The target was Carboxypeptidase regulatory-like domain-containing protein, from Actinomycetes.

Target sequence: MVLCADGIPEFPSGTLEYIHSGTITGTYDPASTPVFMAVVAYSNEPGTDDWYPAAWDTEHGTAKVLYGAGSALGTLDEGMYDVWVKPVTANEAPLIKSGPIRIT

Starting nanobody, numbered sequentially along the chain: QVQLQESGGGLVQAGGSLRLSCAASGSTSNIIFMGWYRQAPGKQREFVAISAGGNTYYAGSVKGRFTISRDNAKNTVYLQMNSLEPEDTAVYYCNVVLDEEHYWGQGTQVTVSA

Folding the sequences together gives this model.
């Protein structure tokens, strides 16, 4: 992942690496709280088939999902995308817009 | 509005299997997240398994023993529970997340005897 001058993370389309969310605030037990991520075209909202199981990155307080050939998310065409995160607890399932990324 | 109806609970000996079902009715056209939680006496409700689209996620304590599946045509989610242990004894709740709201079934009792 490379940050460009405008602060938007960039990922080469052929890369194999984790896309990280922004910092997720609140108290979540990673062992008992499923988290999902969606990567959708810029300004779109996630639909039914856009959600993928993600992992917690507890060191950085973020969620992460693997991008690239062979991953569940796969590869994406060049362009701008929005990253969405949904931690799901027994009482809450917030829909969090984490921010844009660019595939190059 | 979504209404949920669980079935399939009961009494089983340790090592046995049960299959739970949950049918969703009402405004079901955009249900993305369907899953299962459970609550043992004196404990808080805990996550068991969840399905989102074609993807699944399991609590560590049930991974490899339980399998969640769904039939989108019937708006029904299933939980196949194998290799049951007494620690799995709980009321199992079907759950749907629509937008940011949780909808719950009435629960079905699962009891695993030693």
């Amino acid at each position: 992942m490379v940050l460009c001058a405008d602060g938007i993370p960039e990922f080469p389309s052929g890369t194999l690496e984790y896309i990280h969310s922004g910092t997720i605030t609140g108290t979540y037990d990673p062992a008992s709280t499923p988290v999902f991520m969606a990567v959708v075209a810029y300004s779109n909202e996630p639909g039914t088939d856009d959600w993928y199981p993600a992992a917690w990155d507890t060191e950085h307080g973020t969620a992460k999902v693997l991008y690239g050939a062979g991953s569940a998310l796969g590869t994406l065409d060049e362009g701008m995308y929005d990253v969405w995160v949904k931690p799901v607890t027994a009482n809450e399932a917030p829909l969090i817009k984490s921010g844009p990324i660019r595939i190059t | 509005q979504v209404q949920l109806q669980e079935s399939g609970g009961g009494l089983v000996q340790a090592g046995g299997s049960l299959r739970l079902s949950c049918a969703a009715s009402g405004s079901t056209s955009n249900i993305i997240f369907m899953g299962w939680y459970r609550q043992a006496p004196g404990k808080q409700r805990e996550f068991v398994a969840i399905s989102a689209g074609g993807n699944t996620y399991y609590a560590g304590s049930v991974k490899g023993r339980f399998t969640i599946s769904r039939d989108n045509a019937k708006n029904t989610v299933y939980l196949q529970m194998n290799s049951l242990e007494p620690e799995d004894t709980a009321v199992y709740y079907c759950n749907v997340v629509l937008d940011e709201e949780h909808y719950w079934g009435q629960g079905t009792q699962v009891t695993v005897s030693a």

All structures and binding outcomes described here were predicted by computation, not measured in an assay.

## Variant 1: I32→N

The starting nanobody served as the first reference. Its CDR1 residue I32, which rested against target T48 and W51, was changed to asparagine. Predicted affinity decreased. The variant could not be placed reliably on the target, but a polar amide was probably a poorer partner for the tryptophan ring.

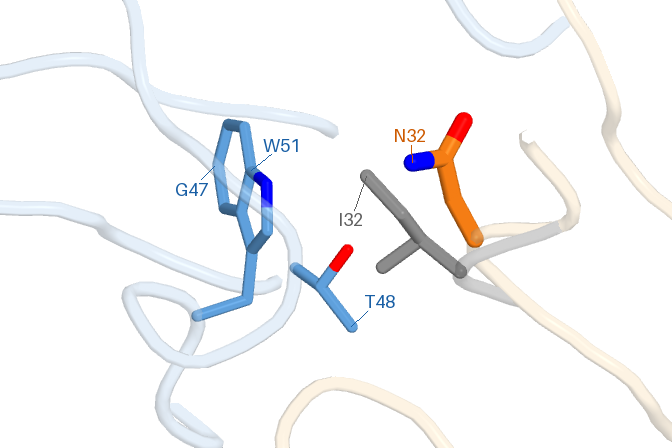
I32→N laid onto the reference pose near target G47, T48 and W51, with the old side chain gray, the new one orange and target residues blue. Dashes in these pictures mark polar contacts in a single prediction; a bond that most other predictions lack is treated as absent in the text.

## Variant 2: F33→P

Proline replaced binder F33, a CDR1 residue that touched target F36, W51 and K86. The variant was a far poorer predicted binder, and its binding geometry was uncertain. Proline presumably could not cover the same aromatic surface and may also have distorted the backbone.

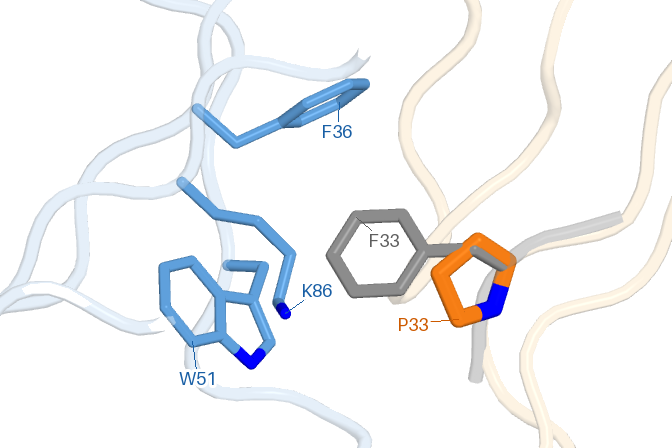
F33→P superimposed on the reference pose, with target F36, W51 and K86.

## Variant 3: G54→K

In CDR2, binder G54 had no consistent target contact and was changed to lysine. Predicted affinity increased, and this variant became the reference. K54 lay against target D49 and Y52, with a backbone hydrogen bond to the former and another hydrogen bond to the latter. These additions, perhaps helped by a positive charge near the aspartate, apparently outweighed a lost contact between binder I50 and target P34.

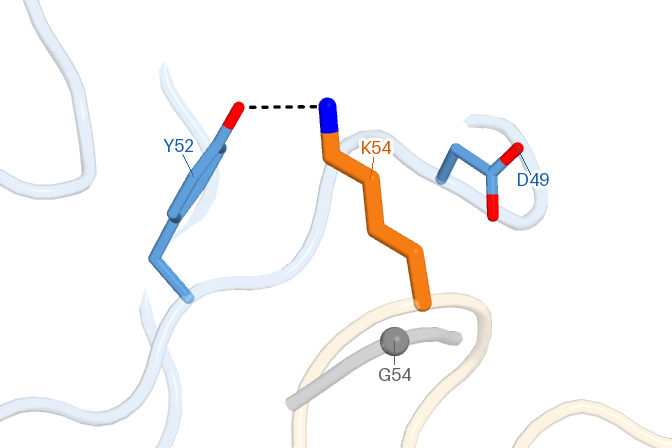
G54→K beside target D49 and Y52.

## Variant 4: N30→G and F33→D

Two CDR1 changes were combined: N30→G, at a residue that only grazed target T48, and F33→D, at the ring contacting target F36, W51 and K86. Predicted affinity was much lower, and no dependable model of the complex emerged. Burying a carboxylate against aromatic rings was a likely cost, although the two changes were not separated.

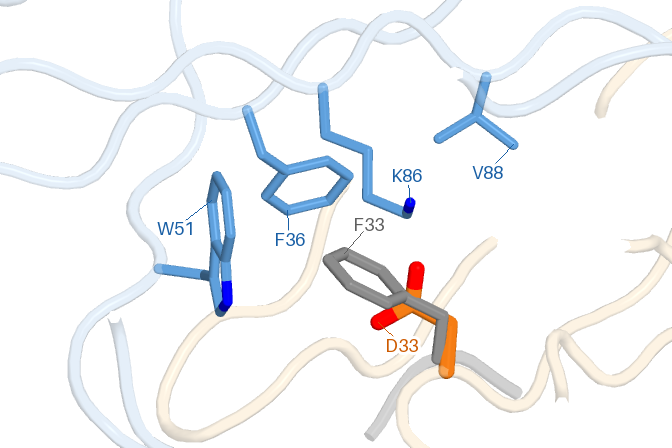
F33→D overlaid on the reference pose, with target F36, W51, K86 and V88.

## Variant 5: F33→L

Binder F33 was changed to leucine, placing an aliphatic group where the ring had met target F36, W51 and K86. This gave a poorer predicted binder. L33 kept target F36 and reached V88, but lost W51 and K86. Binder I50 regained target P34, while binder I32 and K54 lost target T48 and D49, respectively. Hydrophobicity alone seemed insufficient without the ring's breadth.

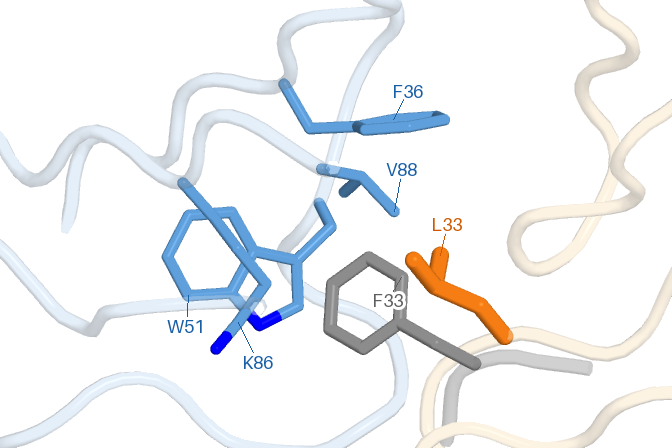
F33→L among target F36, W51, K86 and V88.

## Variant 6: I32→F and A52→L

I32→F enlarged the binder residue touching target T48 and W51, and A52→L enlarged a CDR2 residue lying against target F36. Predicted affinity decreased sharply. The variant's position on the target was unresolved, so crowding at either site remained only a plausible explanation.

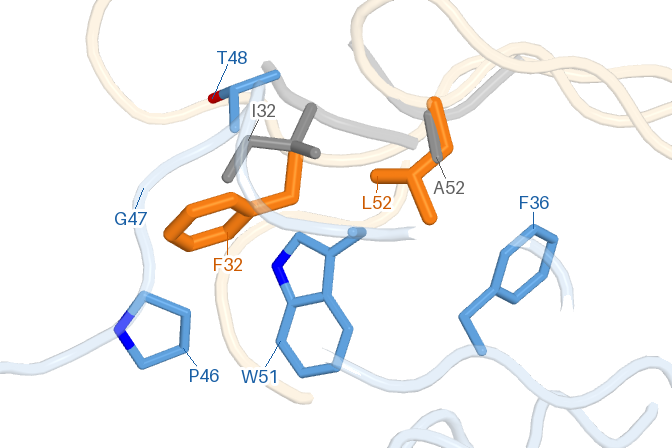
I32→F and A52→L with target F36, P46, G47, T48 and W51.

## Variant 7: F33→V

Valine took the place of binder F33 opposite target F36, W51 and K86. Predicted affinity was far lower than for the reference, and new contacts could not be assigned with confidence. The short, branched side chain probably spanned even less of this patch than leucine had.

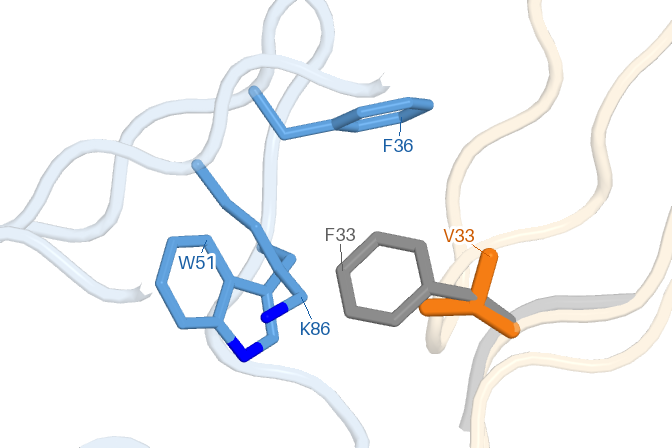
F33→V laid onto the reference pose beside target F36, W51 and K86.

## Variant 8: N55→W and V97→Y

This variant paired N55→W in CDR2 with V97→Y in CDR3. Binder N55 had hydrogen-bonded to the backbone of target W51 and touched Y52 and P53, while binder V97 had contacted target A93. The result was a much poorer predicted binder with no trustworthy pose. Either large aromatic group may have been too bulky for its site.

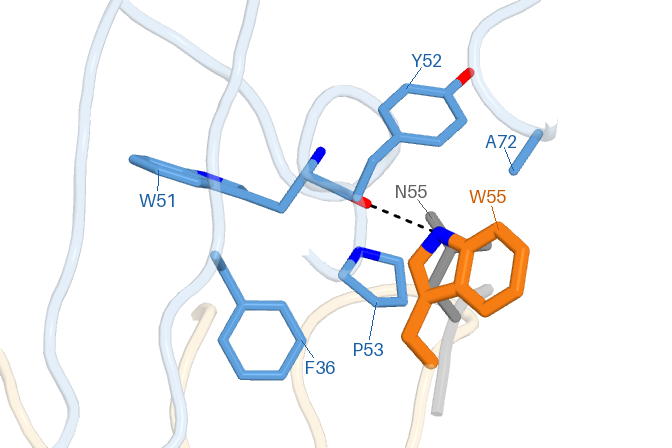
N55→W near target F36, W51, Y52 and P53.

## Variant 9: I32→L

Binder I32, next to target T48 and W51, was exchanged for its isomer leucine. Predicted affinity was lower. L32 retained target T48 but traded W51 for K86. Several contacts formed elsewhere, yet binder K54 lost target D49 and binder V97 lost target A93. Because size and hydrophobicity were conserved, the branching of isoleucine probably mattered for the fit against the tryptophan.

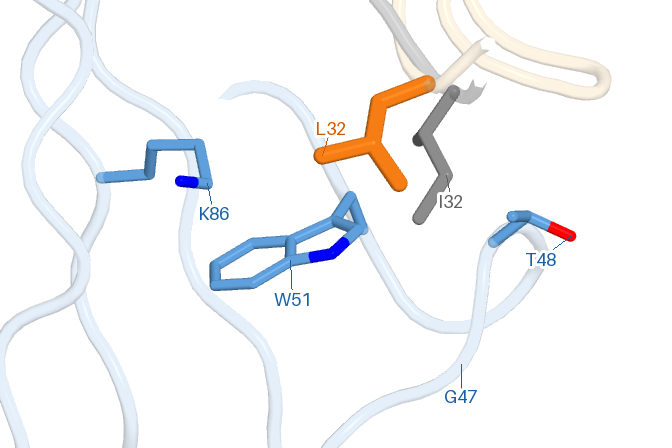
I32→L with target G47, T48, W51 and K86.

## Variant 10: G53→R and Y57→L

Both G53→R and Y57→L lay in CDR2. Binder G53 had only brushed target T48 and D49, whereas binder Y57 had covered target P34, F36 and P53. The variant was a better predicted binder and became the reference, with K54 retained.

R53 contacted target T48 and D49 and formed a salt bridge with the latter, while L57 kept the tyrosine's partners. Binder F33 gained target V88, binder I50 recovered target P34, and binder E100 formed a backbone hydrogen bond with target A93. Binder K54 lost its hydrogen bonds, and binder I32 lost target T48. The salt bridge was a plausible source of the gain, but neither change was tested alone.

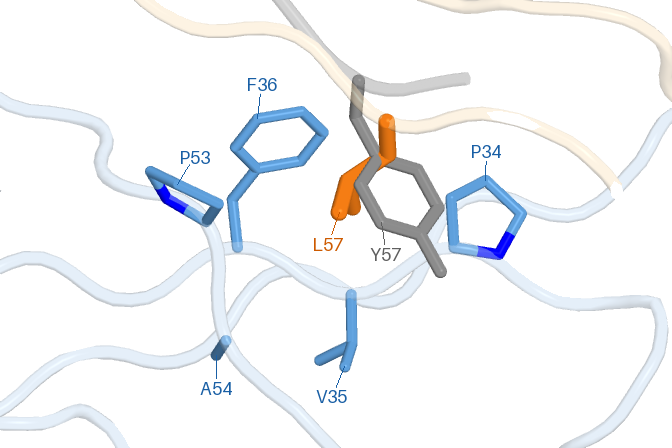
Y57→L with target P34, V35, F36, P53 and A54.

## Variant 11: T56→I

Binder T56, a CDR2 residue in marginal contact with target P53, was changed to isoleucine. Predicted affinity decreased. I56 was equally peripheral, so the contacts did not explain the result.

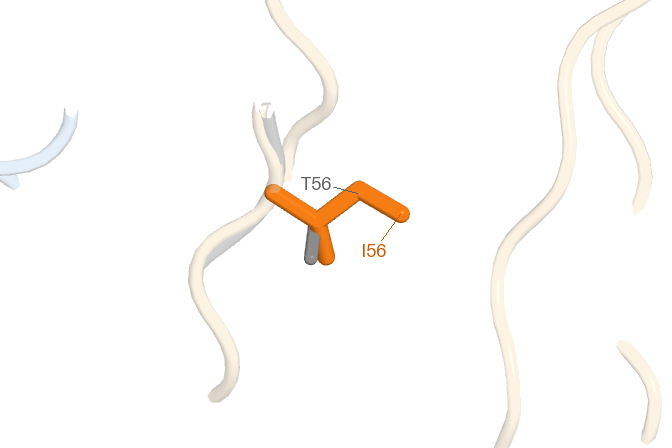
T56→I, with no target residue close enough to be drawn.

## Variant 12: A52→P

Proline was introduced at binder A52, which sat against target F36. The variant had lower predicted affinity. P52 touched both target F36 and W51, but binder I50 lost target V88, and binder N55 lost its hydrogen bond to target W51 and its contact with Y52. The rigid proline may have shifted CDR2 at its neighbors' expense.

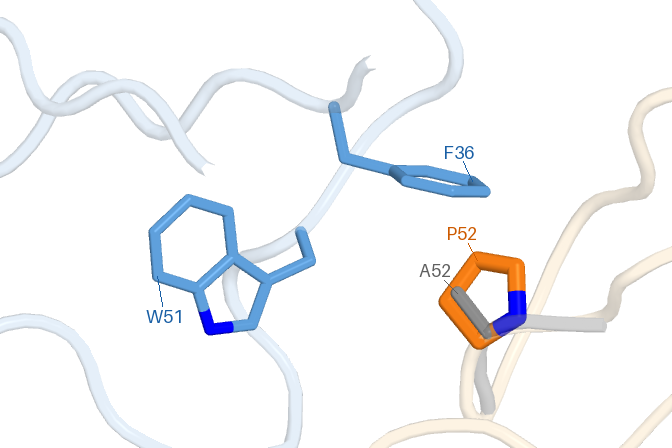
A52→P beside target F36 and W51.

## Variant 13: I32→Q and E100→Y

I32→Q altered the binder's contact with target W51. E100→Y replaced a CDR3 residue that touched target A93 and P94 and shared a backbone hydrogen bond with A93. Together they lowered predicted affinity greatly. Q32 only skimmed target T48, W51 and K86, Y100 lay against target L95 instead, and binder D99 lost its backbone hydrogen bond to target K86. Both loops seemed less well seated, and either change could have been responsible.

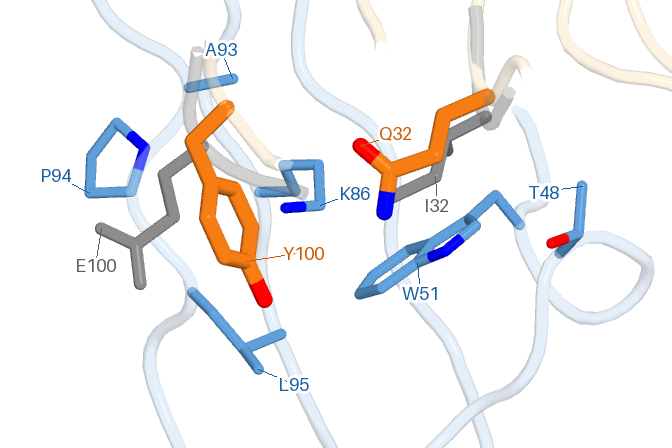
E100→Y and I32→Q with target T48, W51, K86, A93, P94 and L95.

## Variant 14: N55→G

Glycine replaced binder N55, which hydrogen-bonded to the backbone of target W51 and touched Y52 and P53. Predicted affinity was much higher, and the variant became the reference. G55 itself made only glancing contact with target F36 and P53, but neighboring binder K54 now settled against target W51 and Y52. Binder R53 lost target T48, and binder E100 lost its hydrogen bond to target A93. Glycine's small size and backbone freedom may have allowed a closer CDR2 fit that was worth more than the lost bonds.

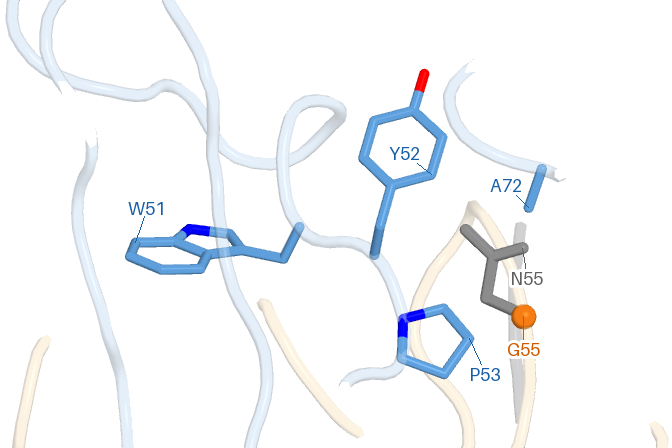
N55→G near target W51, Y52, P53 and A72.

## Variant 15: S29→Y and F33→V

In CDR1, S29→Y was combined with F33→V. Binder S29 had scarcely reached target T48, while binder F33 had contacted target F36, W51, K86 and V88. A large decrease in predicted affinity followed. Y29 remained marginal and V33 kept only target F36, although binder I32 gained target K86 and binder V97 gained target A93. Valine was the likelier cause, since it had been very costly alone in an earlier reference.

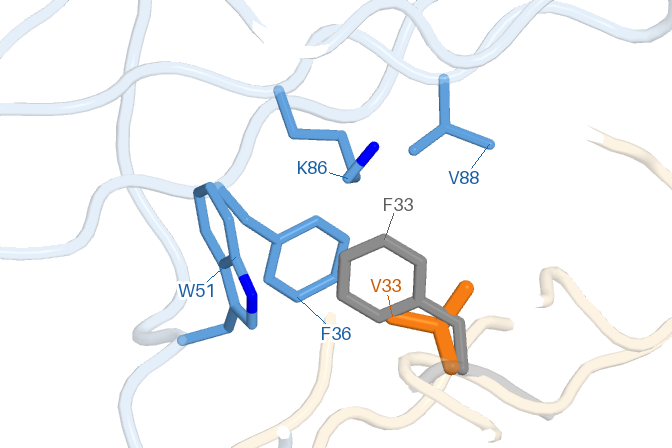
F33→V among target F36, W51, K86 and V88.

## Variant 16: S29→D

Binder S29, at the fringe of the interface near target T48, was changed to aspartate. Predicted affinity was essentially unchanged, and the reference was kept. D29 made no persistent target contact, which suggested that this position contributed little.

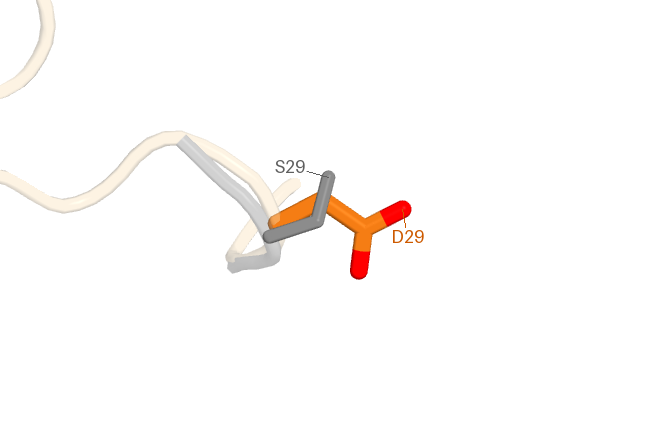
S29→D, with no target residue near enough to be shown.

## Final design and target preferences

Variant 14 was the best design overall. It carried G53→R, G54→K, N55→G and Y57→L, all in CDR2, and was a far better predicted binder than the starting nanobody, with a confidently modelled interface.

Final sequence: QVQLQESGGGLVQAGGSLRLSCAASGSTSNIIFMGWYRQAPGKQREFVAISARKGTLYAGSVKGRFTISRDNAKNTVYLQMNSLEPEDTAVYYCNVVLDEEHYWGQGTQVTVSA

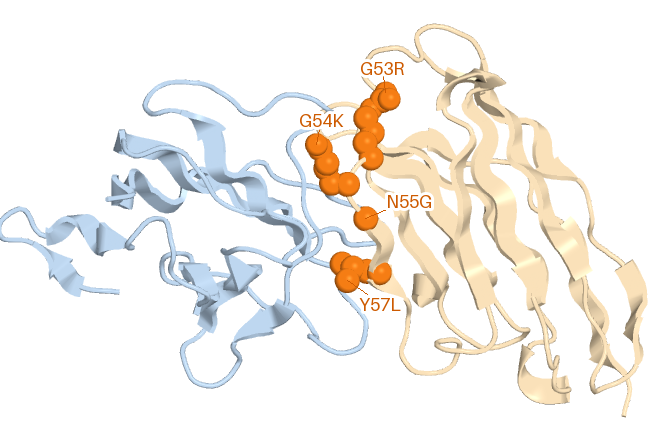
The whole final complex, with the target pale blue, the binder pale orange and side chains that differ from the start as orange spheres.

The predictions favored closely fitted hydrophobic side chains over target F36 and W51. Binder position 33 did best with phenylalanine, which also reached target K86 and V88, supported by isoleucine at 32 and a small alanine at 52. Binder F47, I50 and L57 extended this nonpolar surface over target P34. Near target D49, the preferred CDR2 combined positively charged R53 and K54 with a flexible glycine at 55.

The target's 89–94 loop was held by binder H102, which hydrogen-bonded to the backbone of target T89 and E92, together with binder E100 and framework Y37 and W104. The backbone of binder D99 bonded to target K86. None of these binder positions was changed alone, so their side-chain preferences remained open.

The predictions disfavored smaller residues at binder position 33, asparagine or leucine at 32, proline at 52 and isoleucine at 56. They also disfavored the paired bulky changes at 32 and 52 or at 55 and 97, and glutamine at 32 combined with tyrosine at 100.